# Editing a nanobody against a helical methionine of a STAS domain

A methionine, set in a helix near leucine, tyrosine and isoleucine, marks the site studied here on a STAS domain-containing protein from an Acidobacteriota bacterium. The binder was a 126-residue nanobody. All structures were computed, and each effect reflects a model's assessment of the predicted interface, not a measurement.

Target sequence: MLKVTVERGDRVTTIKLEGKLSGPWVDEAAKVWSDVVGGTAAKDVVVDLSGVTFIDKEGKKLLGQMLGQGAQLRDGRLMTRYIINQLVQEAKDSQKKGA

Starting nanobody: EVQLVESGGGLVQPGGSLRLSCAASGRTSGIKDMAWFRQAPGQEREFVAGIYSVEGSSLYADSVRGRFTNSRDNSKNTLYLQMNSLRAEDTAVYYCAADVYDEDYDDYYDYDIEYWGQGTLVTVSS

Computed backbone of the complex, before any changes:
């Protein structure tokens, strides 16, 4: 079960996720992401993960896509914070090592 | 208020095994996810392994995957870390951490609080 809330501010649009970012809910989050970045540059989007209680493999892939397009991933707790840090490090390592 | 106490650290030879325990006490009904971190001298504290409270699945750092096993006994509010095939680079102070809803902060319903143990030293040396 996942709740997705979009808050549009003056400079930043925030996508708040609450619940499990897993299974079919990843598809729902991806749809909201697509709609938001259709009207707002990804660099101006913050994804608030403070309410996320679980992330599966597909959820991690989606977060990596958001990060790679320029969004900020914020406010993960304990387990989610580790996943965010891992994604950020993976992006840095890919730039340094090339492919 | 939650207290986390680690135990099971010690001196072990390379290739050996150790089992760490983290006993939680106090208002344990609010405990959510739990995890192990470690910190070697001069290094930042790094994630080792964690377990989701609801799903029961574990997440492992790449450096320990396949060698360490995380588990949790909900009846005892105890988190375990089975460490096998230990290497010198596993030498560190190991910390238990928990994400906890603290009802004493009910004026701020948005916040969970991270609690940390004092750590247990694991030394892997000949």
């Amino acid at each position: 079960m996942l709740k997705v809330t979009v808050e549009r501010g003056d400079r930043v649009t925030t996508i708040k996720l609450e619940g499990k970012l897993s299974g079919p809910w990843v598809d729902e989050a991806a749809k909201v992401w697509s709609d938001v970045v259709g009207g707002t540059a990804a660099k101006d989007v913050v994804v608030d993960l403070s309410g996320v209680t679980f992330i599966d493999k597909e959820g991690k892939k989606l977060l990596g896509q958001m990060l790679g397009q320029g969004a900020q991933l914020r406010d993960g707790r304990l387990m989610t914070r580790y996943i965010i840090n891992q994604l950020v490090q993976e992006a840095k390592d890919s730039q340094k090592k090339g492919a | 208020e939650v207290q986390l106490v680690e135990s099971g650290g010690g001196l072990v030879q390379p290739g050996g095994s150790l089992r760490l325990s983290c006993a939680a006490s106090g208002r344990t009904s609010g405990i959510k996810d739990m995890a192990w971190f470690r910190q070697a001298p001069g290094q930042e504290r790094e994630f080792v392994a964690g377990i989701y409270s609801v799903e029961g699945s574990s997440l492992y750092a790449d450096s320990v995957r396949g060698r360490f096993t995380n588990s949790r006994d909900n009846s005892k509010n105890t988190l375990y870390l089975q460490m096998n095939s230990l290497r010198a680079e596993d030498t560190a102070v190991y910390y238990c951490a928990a994400d906890v809803y603290d009802e004493d902060y009910d004026d701020y319903y948005d916040y969970d609080i991270e609690y940390w143990g004092q750590g247990t030293l694991v030394t892997v040396s000949s």

Residues are numbered sequentially along each chain, not by an antibody scheme. Initially, binder D33, F47, Y52 and L59 surrounded target M79, while binder A35, F37 and D99 met target L78. Binder E55 and E114 formed salt bridges with target K20 and R81, respectively. Each step edited the incumbent, the best design up to that point, and was compared with it.

## 1. L59->Y

L59->Y, in CDR2, was predicted to be damaging and was not kept. The leucine had rested against target M79, Y82 and I83, whereas the tyrosine met R77 and M79 in a different pose. The larger ring probably fitted this hydrophobic patch poorly.

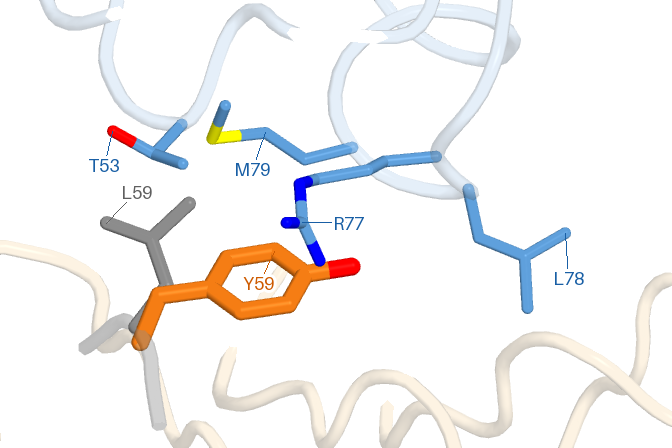
L59->Y near target R77, L78 and M79, with the old binder laid onto the new pose (old side chain gray, new orange, target residues blue). Here and below, any dashes link polar atoms that lie close in one sampled model; the text counts only contacts that most of the models share.

## 2. K32->L/D33->E

K32->L/D33->E, in CDR1, gave a predicted gain and became the incumbent. The lysine had lacked a steady contact, but the leucine lay against target T53. The glutamate, one methylene longer than aspartate, reached target L78 as well as M79, and binder Y109 gained contact with target E18. Either edit may have been responsible.

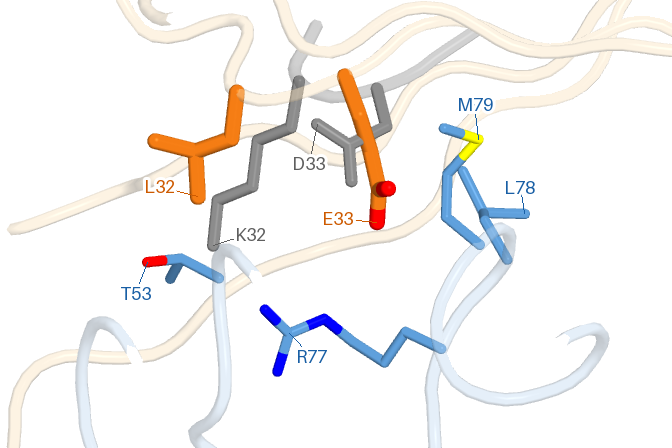
K32->L/D33->E beside target T53, R77, L78 and M79.

## 3. S57->N/L59->P

S57->N/L59->P, in CDR2, brought a large predicted loss, and the model could no longer place the binder confidently. The serine had only grazed target F54, while the leucine had covered M79, Y82 and I83. Proline may have removed that packing and distorted the backbone, though its effect was not isolated.

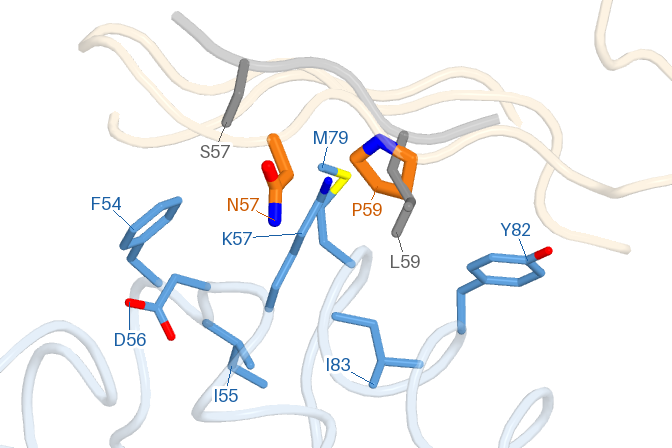
S57->N/L59->P laid onto the earlier pose, near target F54, M79, Y82 and I83.

## 4. E33->W/Y52->N

E33->W/Y52->N was predicted to be severely damaging and yielded no reliable pose. Binder E33 had contacted target L78 and M79, and Y52, in CDR2, had contacted F54 and M79. Crowding by tryptophan or loss of the tyrosine ring could each have disturbed the fit around the methionine.

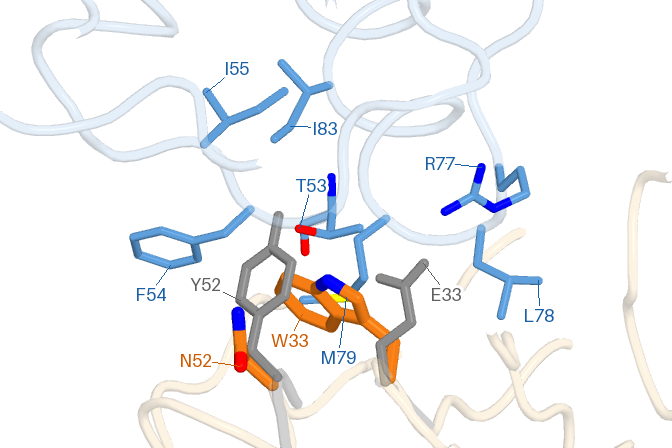
E33->W/Y52->N laid onto the earlier pose, near target F54, L78 and M79.

## 5. G50->F/D112->Y

For G50->F/D112->Y, the predicted loss was large and the placement uncertain. Binder G50, in CDR2, had brushed target M79, possibly leaving no room for a ring. D112, in CDR3, had formed a salt bridge with target R77 that tyrosine could not reproduce. The two effects could not be separated.

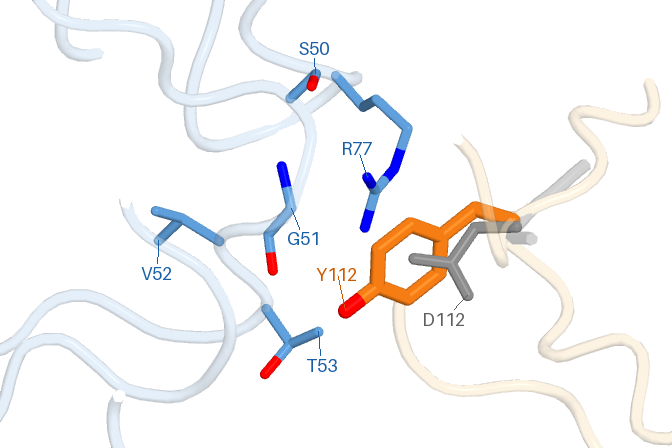
D112->Y laid onto the earlier pose, near target G51, T53 and R77.

## 6. Y52->N/Y109->D

Y52->N/Y109->D was predicted to be highly damaging, leaving the pose unresolved. Besides removing the ring that met target F54 and M79, it put an acid at a CDR3 position that had touched target E18. Lost packing and charge repulsion were both plausible causes.

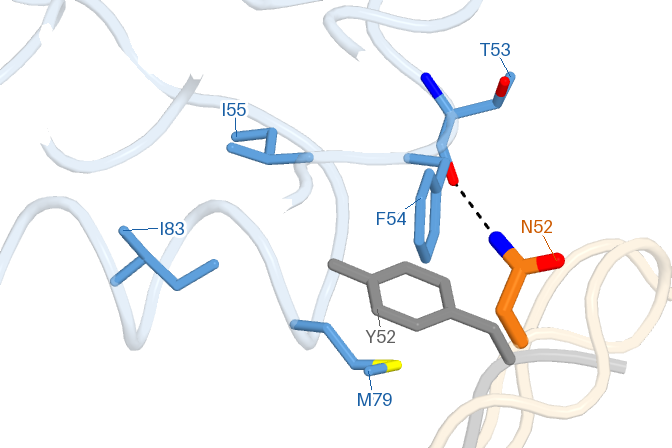
Y52->N near target F54 and M79.

## 7. Y52->F

Y52->F alone produced a large predicted loss, with no dependable pose. Phenylalanine retained the ring that had met target F54 and M79, so the hydroxyl appeared to matter. No hydrogen bond had been identified for it, however, and the contacts did not explain the result.

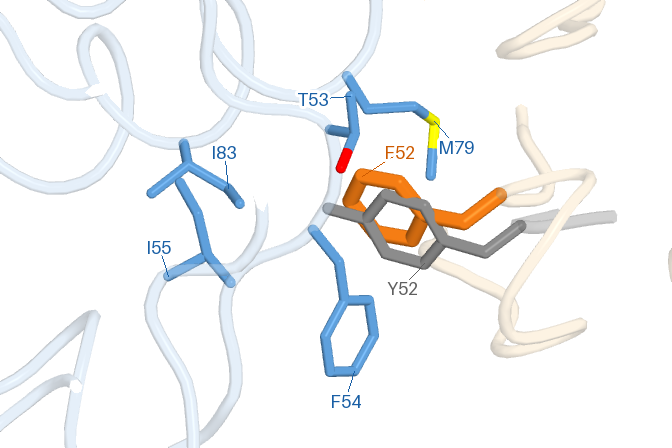
Y52->F near target F54 and M79.

## 8. Y52->N/Y109->E

A large predicted loss followed Y52->N/Y109->E, and the binder could not be positioned with confidence. Glutamate might have repelled target E18, but removing the tyrosine beside target F54 and M79 could have been sufficient.

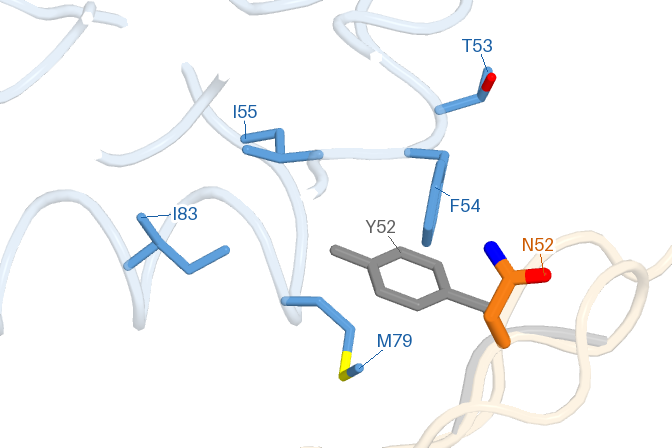
Y52->N laid onto the earlier pose, near target T53, F54 and M79.

## 9. Y52->N/D112->Y

Y52->N/D112->Y was predicted to be severely damaging and gave no trustworthy pose. It removed both the ring against target F54 and M79 and the charge that had paired binder 112 with target R77, so neither edit could be judged alone.

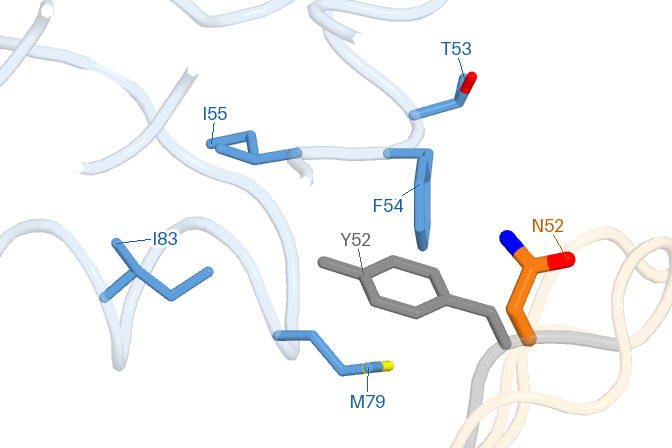
Y52->N near target F54, M79 and I83.

## 10. Y52->N/D99->N

With Y52->N/D99->N, the predicted loss was large and the binding mode uncertain. Binder D99, in CDR3, had lain against target R77 and L78 and formed a salt bridge with the arginine. Asparagine kept its size without its charge, but the accompanying loss of binder Y52 obscured any effect. The design from step 2 remained the incumbent.

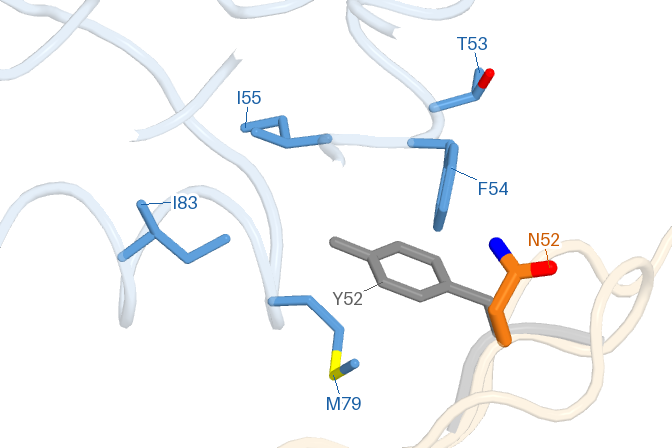
Y52->N laid onto the earlier pose, near target F54, I55 and M79.

## 11. D99->M/E114->N

D99->M/E114->N, in CDR3, was predicted to be advantageous and was carried forward. Methionine preserved contact with target R77 and L78 without the salt bridge. Binder 114 gave up target L78 and its bridge to R81, now only grazing R77. The pose shifted, and binder A97 lost contact with target L78, Y109 lost E18, and D112 lost its bridge to R77.

These salt bridges were therefore dispensable in this design. A flexible nonpolar chain may have suited the leucine and the arginine's aliphatic stem better than an acid did, although neither edit was tested alone.

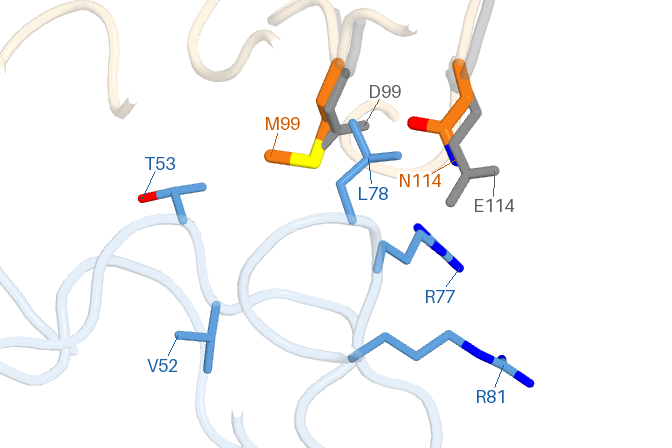
D99->M/E114->N beside target R77, L78 and R81.

## 12. Y108->D

Y108->D, in CDR3, led to a predicted loss and was discarded. Neither side chain contacted the target steadily, and binder Y111 actually gained contact with target R77. The contacts did not account for the loss, which may have involved the loop's conformation.

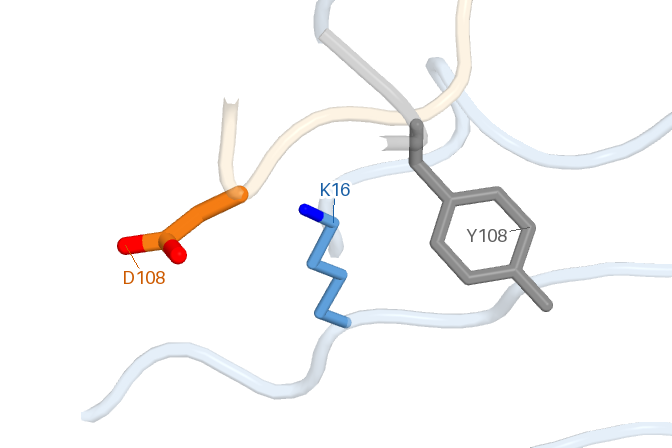
Y108->D with target K16, the old binder laid onto the new pose.

## 13. Y52->N

Y52->N by itself was predicted to be damaging and was dropped. The incumbent's tyrosine had spanned target T53, F54 and M79, whereas asparagine met only R77 in a different pose. Together with step 7, this suggested that the site favored the whole tyrosine side chain, both ring and hydroxyl.

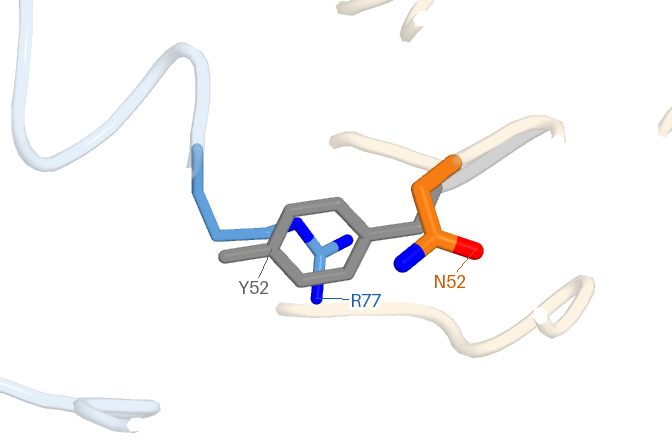
Y52->N near target R77, with the old binder laid onto the new pose.

## 14. V54->I

V54->I, in CDR2, registered a predicted loss and was not retained. Valine had brushed target K20, but isoleucine had no steady partner. Binder A97 and N114 both gained contact with target L78, so the contacts offered no clear explanation.

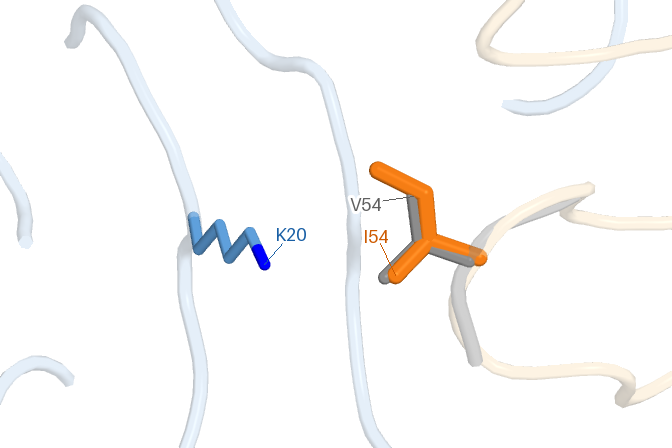
V54->I with target K20.

## 15. Y109->E/D112->Y

Y109->E/D112->Y yielded a predicted gain and became the incumbent. Binder 109 had no steady contact before or after. At binder 112, an aspartate that merely skimmed target R77 gave way to a ring lying across G51, T53 and R77, while binder A97 and N114 gained contact with target L78.

The added packing was a plausible, though not isolated, cause. Unlike in steps 5 and 9, binder G50 and Y52 were intact, and D112 had no salt bridge left to lose.

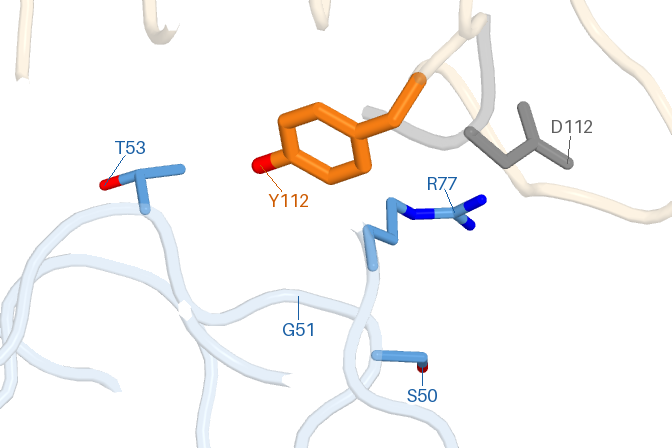
D112->Y beside target G51, T53 and R77.

## 16. Y112->L

Y112->L was predicted to be advantageous and was adopted. Leucine kept the contacts with target G51, T53 and R77 and added a backbone hydrogen bond to R77. Binder Y111 also gained a hydrogen bond to target E18. The smaller side chain may have let CDR3 settle closer while covering the same patch.

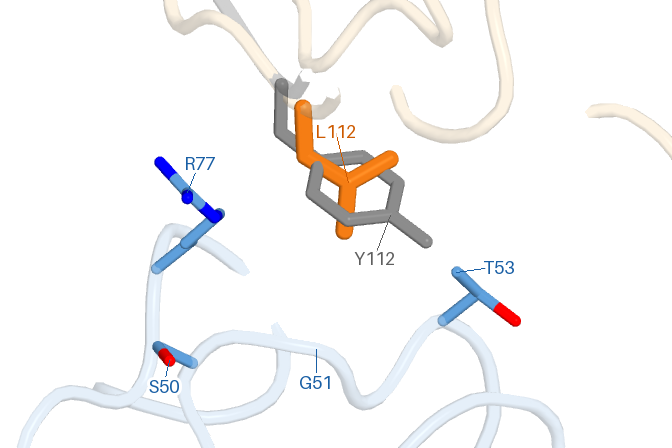
Y112->L beside target G51, T53 and R77.

## 17. E33->V/Y52->N

E33->V/Y52->N incurred a large predicted loss and left no credible pose. Binder E33 had packed against target M79 and hydrogen-bonded to its backbone, a bond that valine's side chain cannot make. This may have compounded the removal of binder Y52 from target F54 and M79.

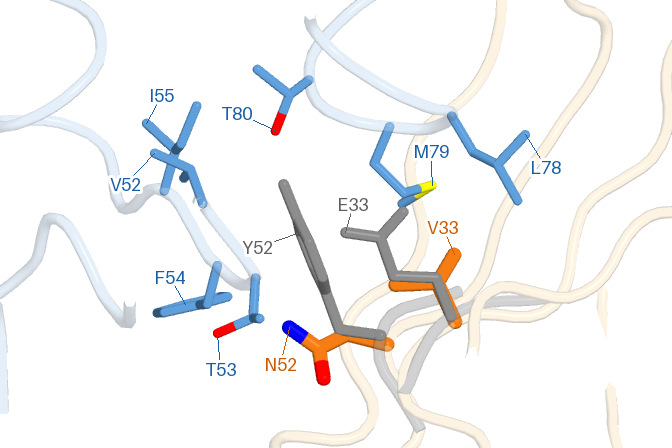
E33->V/Y52->N laid onto the earlier pose, near target F54, L78 and M79.

## 18. E33->D/L112->V

Shortening two side chains through E33->D/L112->V was predicted to be highly damaging, and the placement became uncertain. Aspartate may have fallen short of the target M79 backbone, and valine may have covered G51, T53 and R77 poorly. The starting design had held a pose with D33, so aspartate was not inherently incompatible with the site.

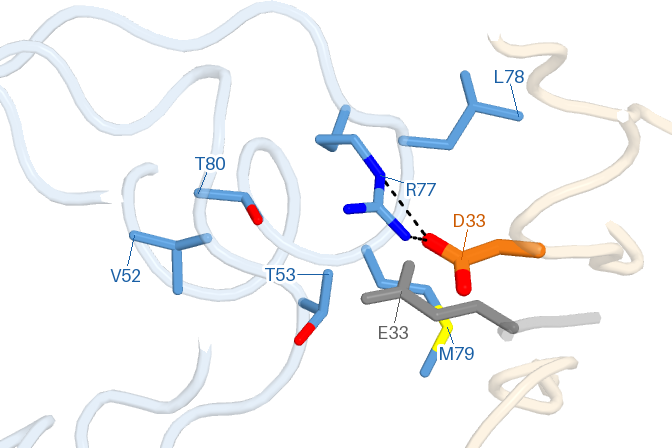
E33->D near target L78, M79 and T80.

## 19. L112->I/N114->G

L112->I/N114->G caused a large predicted loss, with no well-defined pose. Isoleucine branches closer to the backbone than leucine and might have disturbed the packing and hydrogen bond at target R77. Glycine removed the side chain that had met target L78 and may have loosened CDR3. Either could have been decisive.

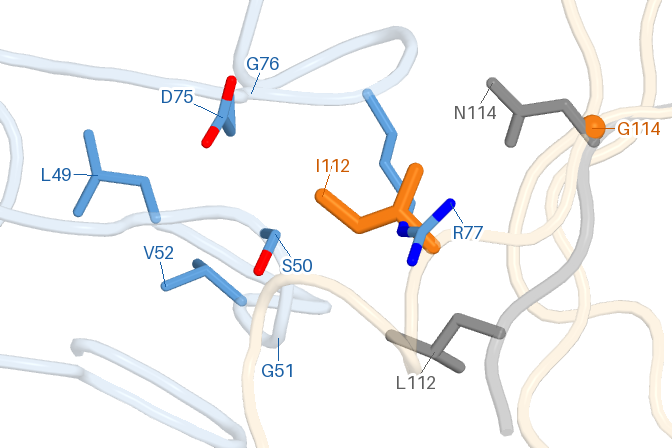
L112->I/N114->G laid onto the earlier pose, near target G51, V52 and R77.

## The resulting design and what the target favors

The design from step 16 was the best overall, with a confidently modelled interface and a large predicted gain over the start. Its net edits were K32->L/D33->E/D99->M/Y109->E/D112->L/E114->N.

Final nanobody: EVQLVESGGGLVQPGGSLRLSCAASGRTSGILEMAWFRQAPGQEREFVAGIYSVEGSSLYADSVRGRFTNSRDNSKNTLYLQMNSLRAEDTAVYYCAAMVYDEDYDDYEDYLINYWGQGTLVTVSS

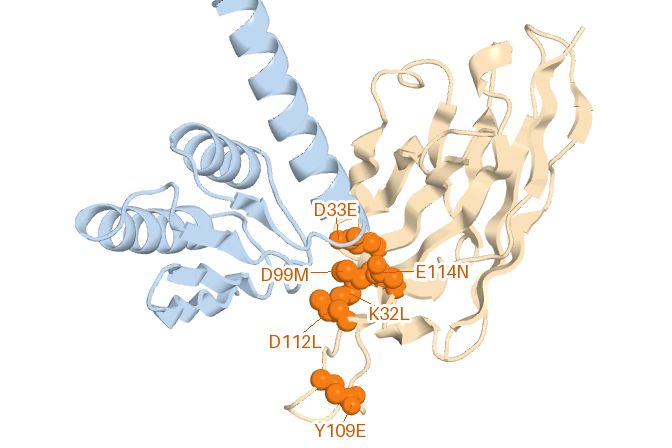
The final complex, with the target pale blue, the binder pale orange and side chains that differ from the start as orange spheres.

The predictions favored a mainly nonpolar interface around target L78 and M79. Binder F47 and L59 covered M79 and Y82, while F37, A97, M99, N114 and W116 surrounded L78. Tyrosine was preferred at binder 52, against target F54 and M79. The best design also had a long acid at binder 33 reaching the M79 backbone, and a salt bridge from binder E55 to target K20.

Near target G51, T53 and R77, the predictions favored uncharged packing by binder L32, M99 and L112 over the earlier salt bridges, with the clearest evidence for leucine over tyrosine at 112. They argued against phenylalanine or asparagine at binder 52, tyrosine at 59, isoleucine at 54 and aspartate at 108. Bulk at binder 33 or 50, shorter side chains at 33, proline at 59, valine or isoleucine at 112 and glycine at 114 also warranted caution, although these were seen only in paired edits.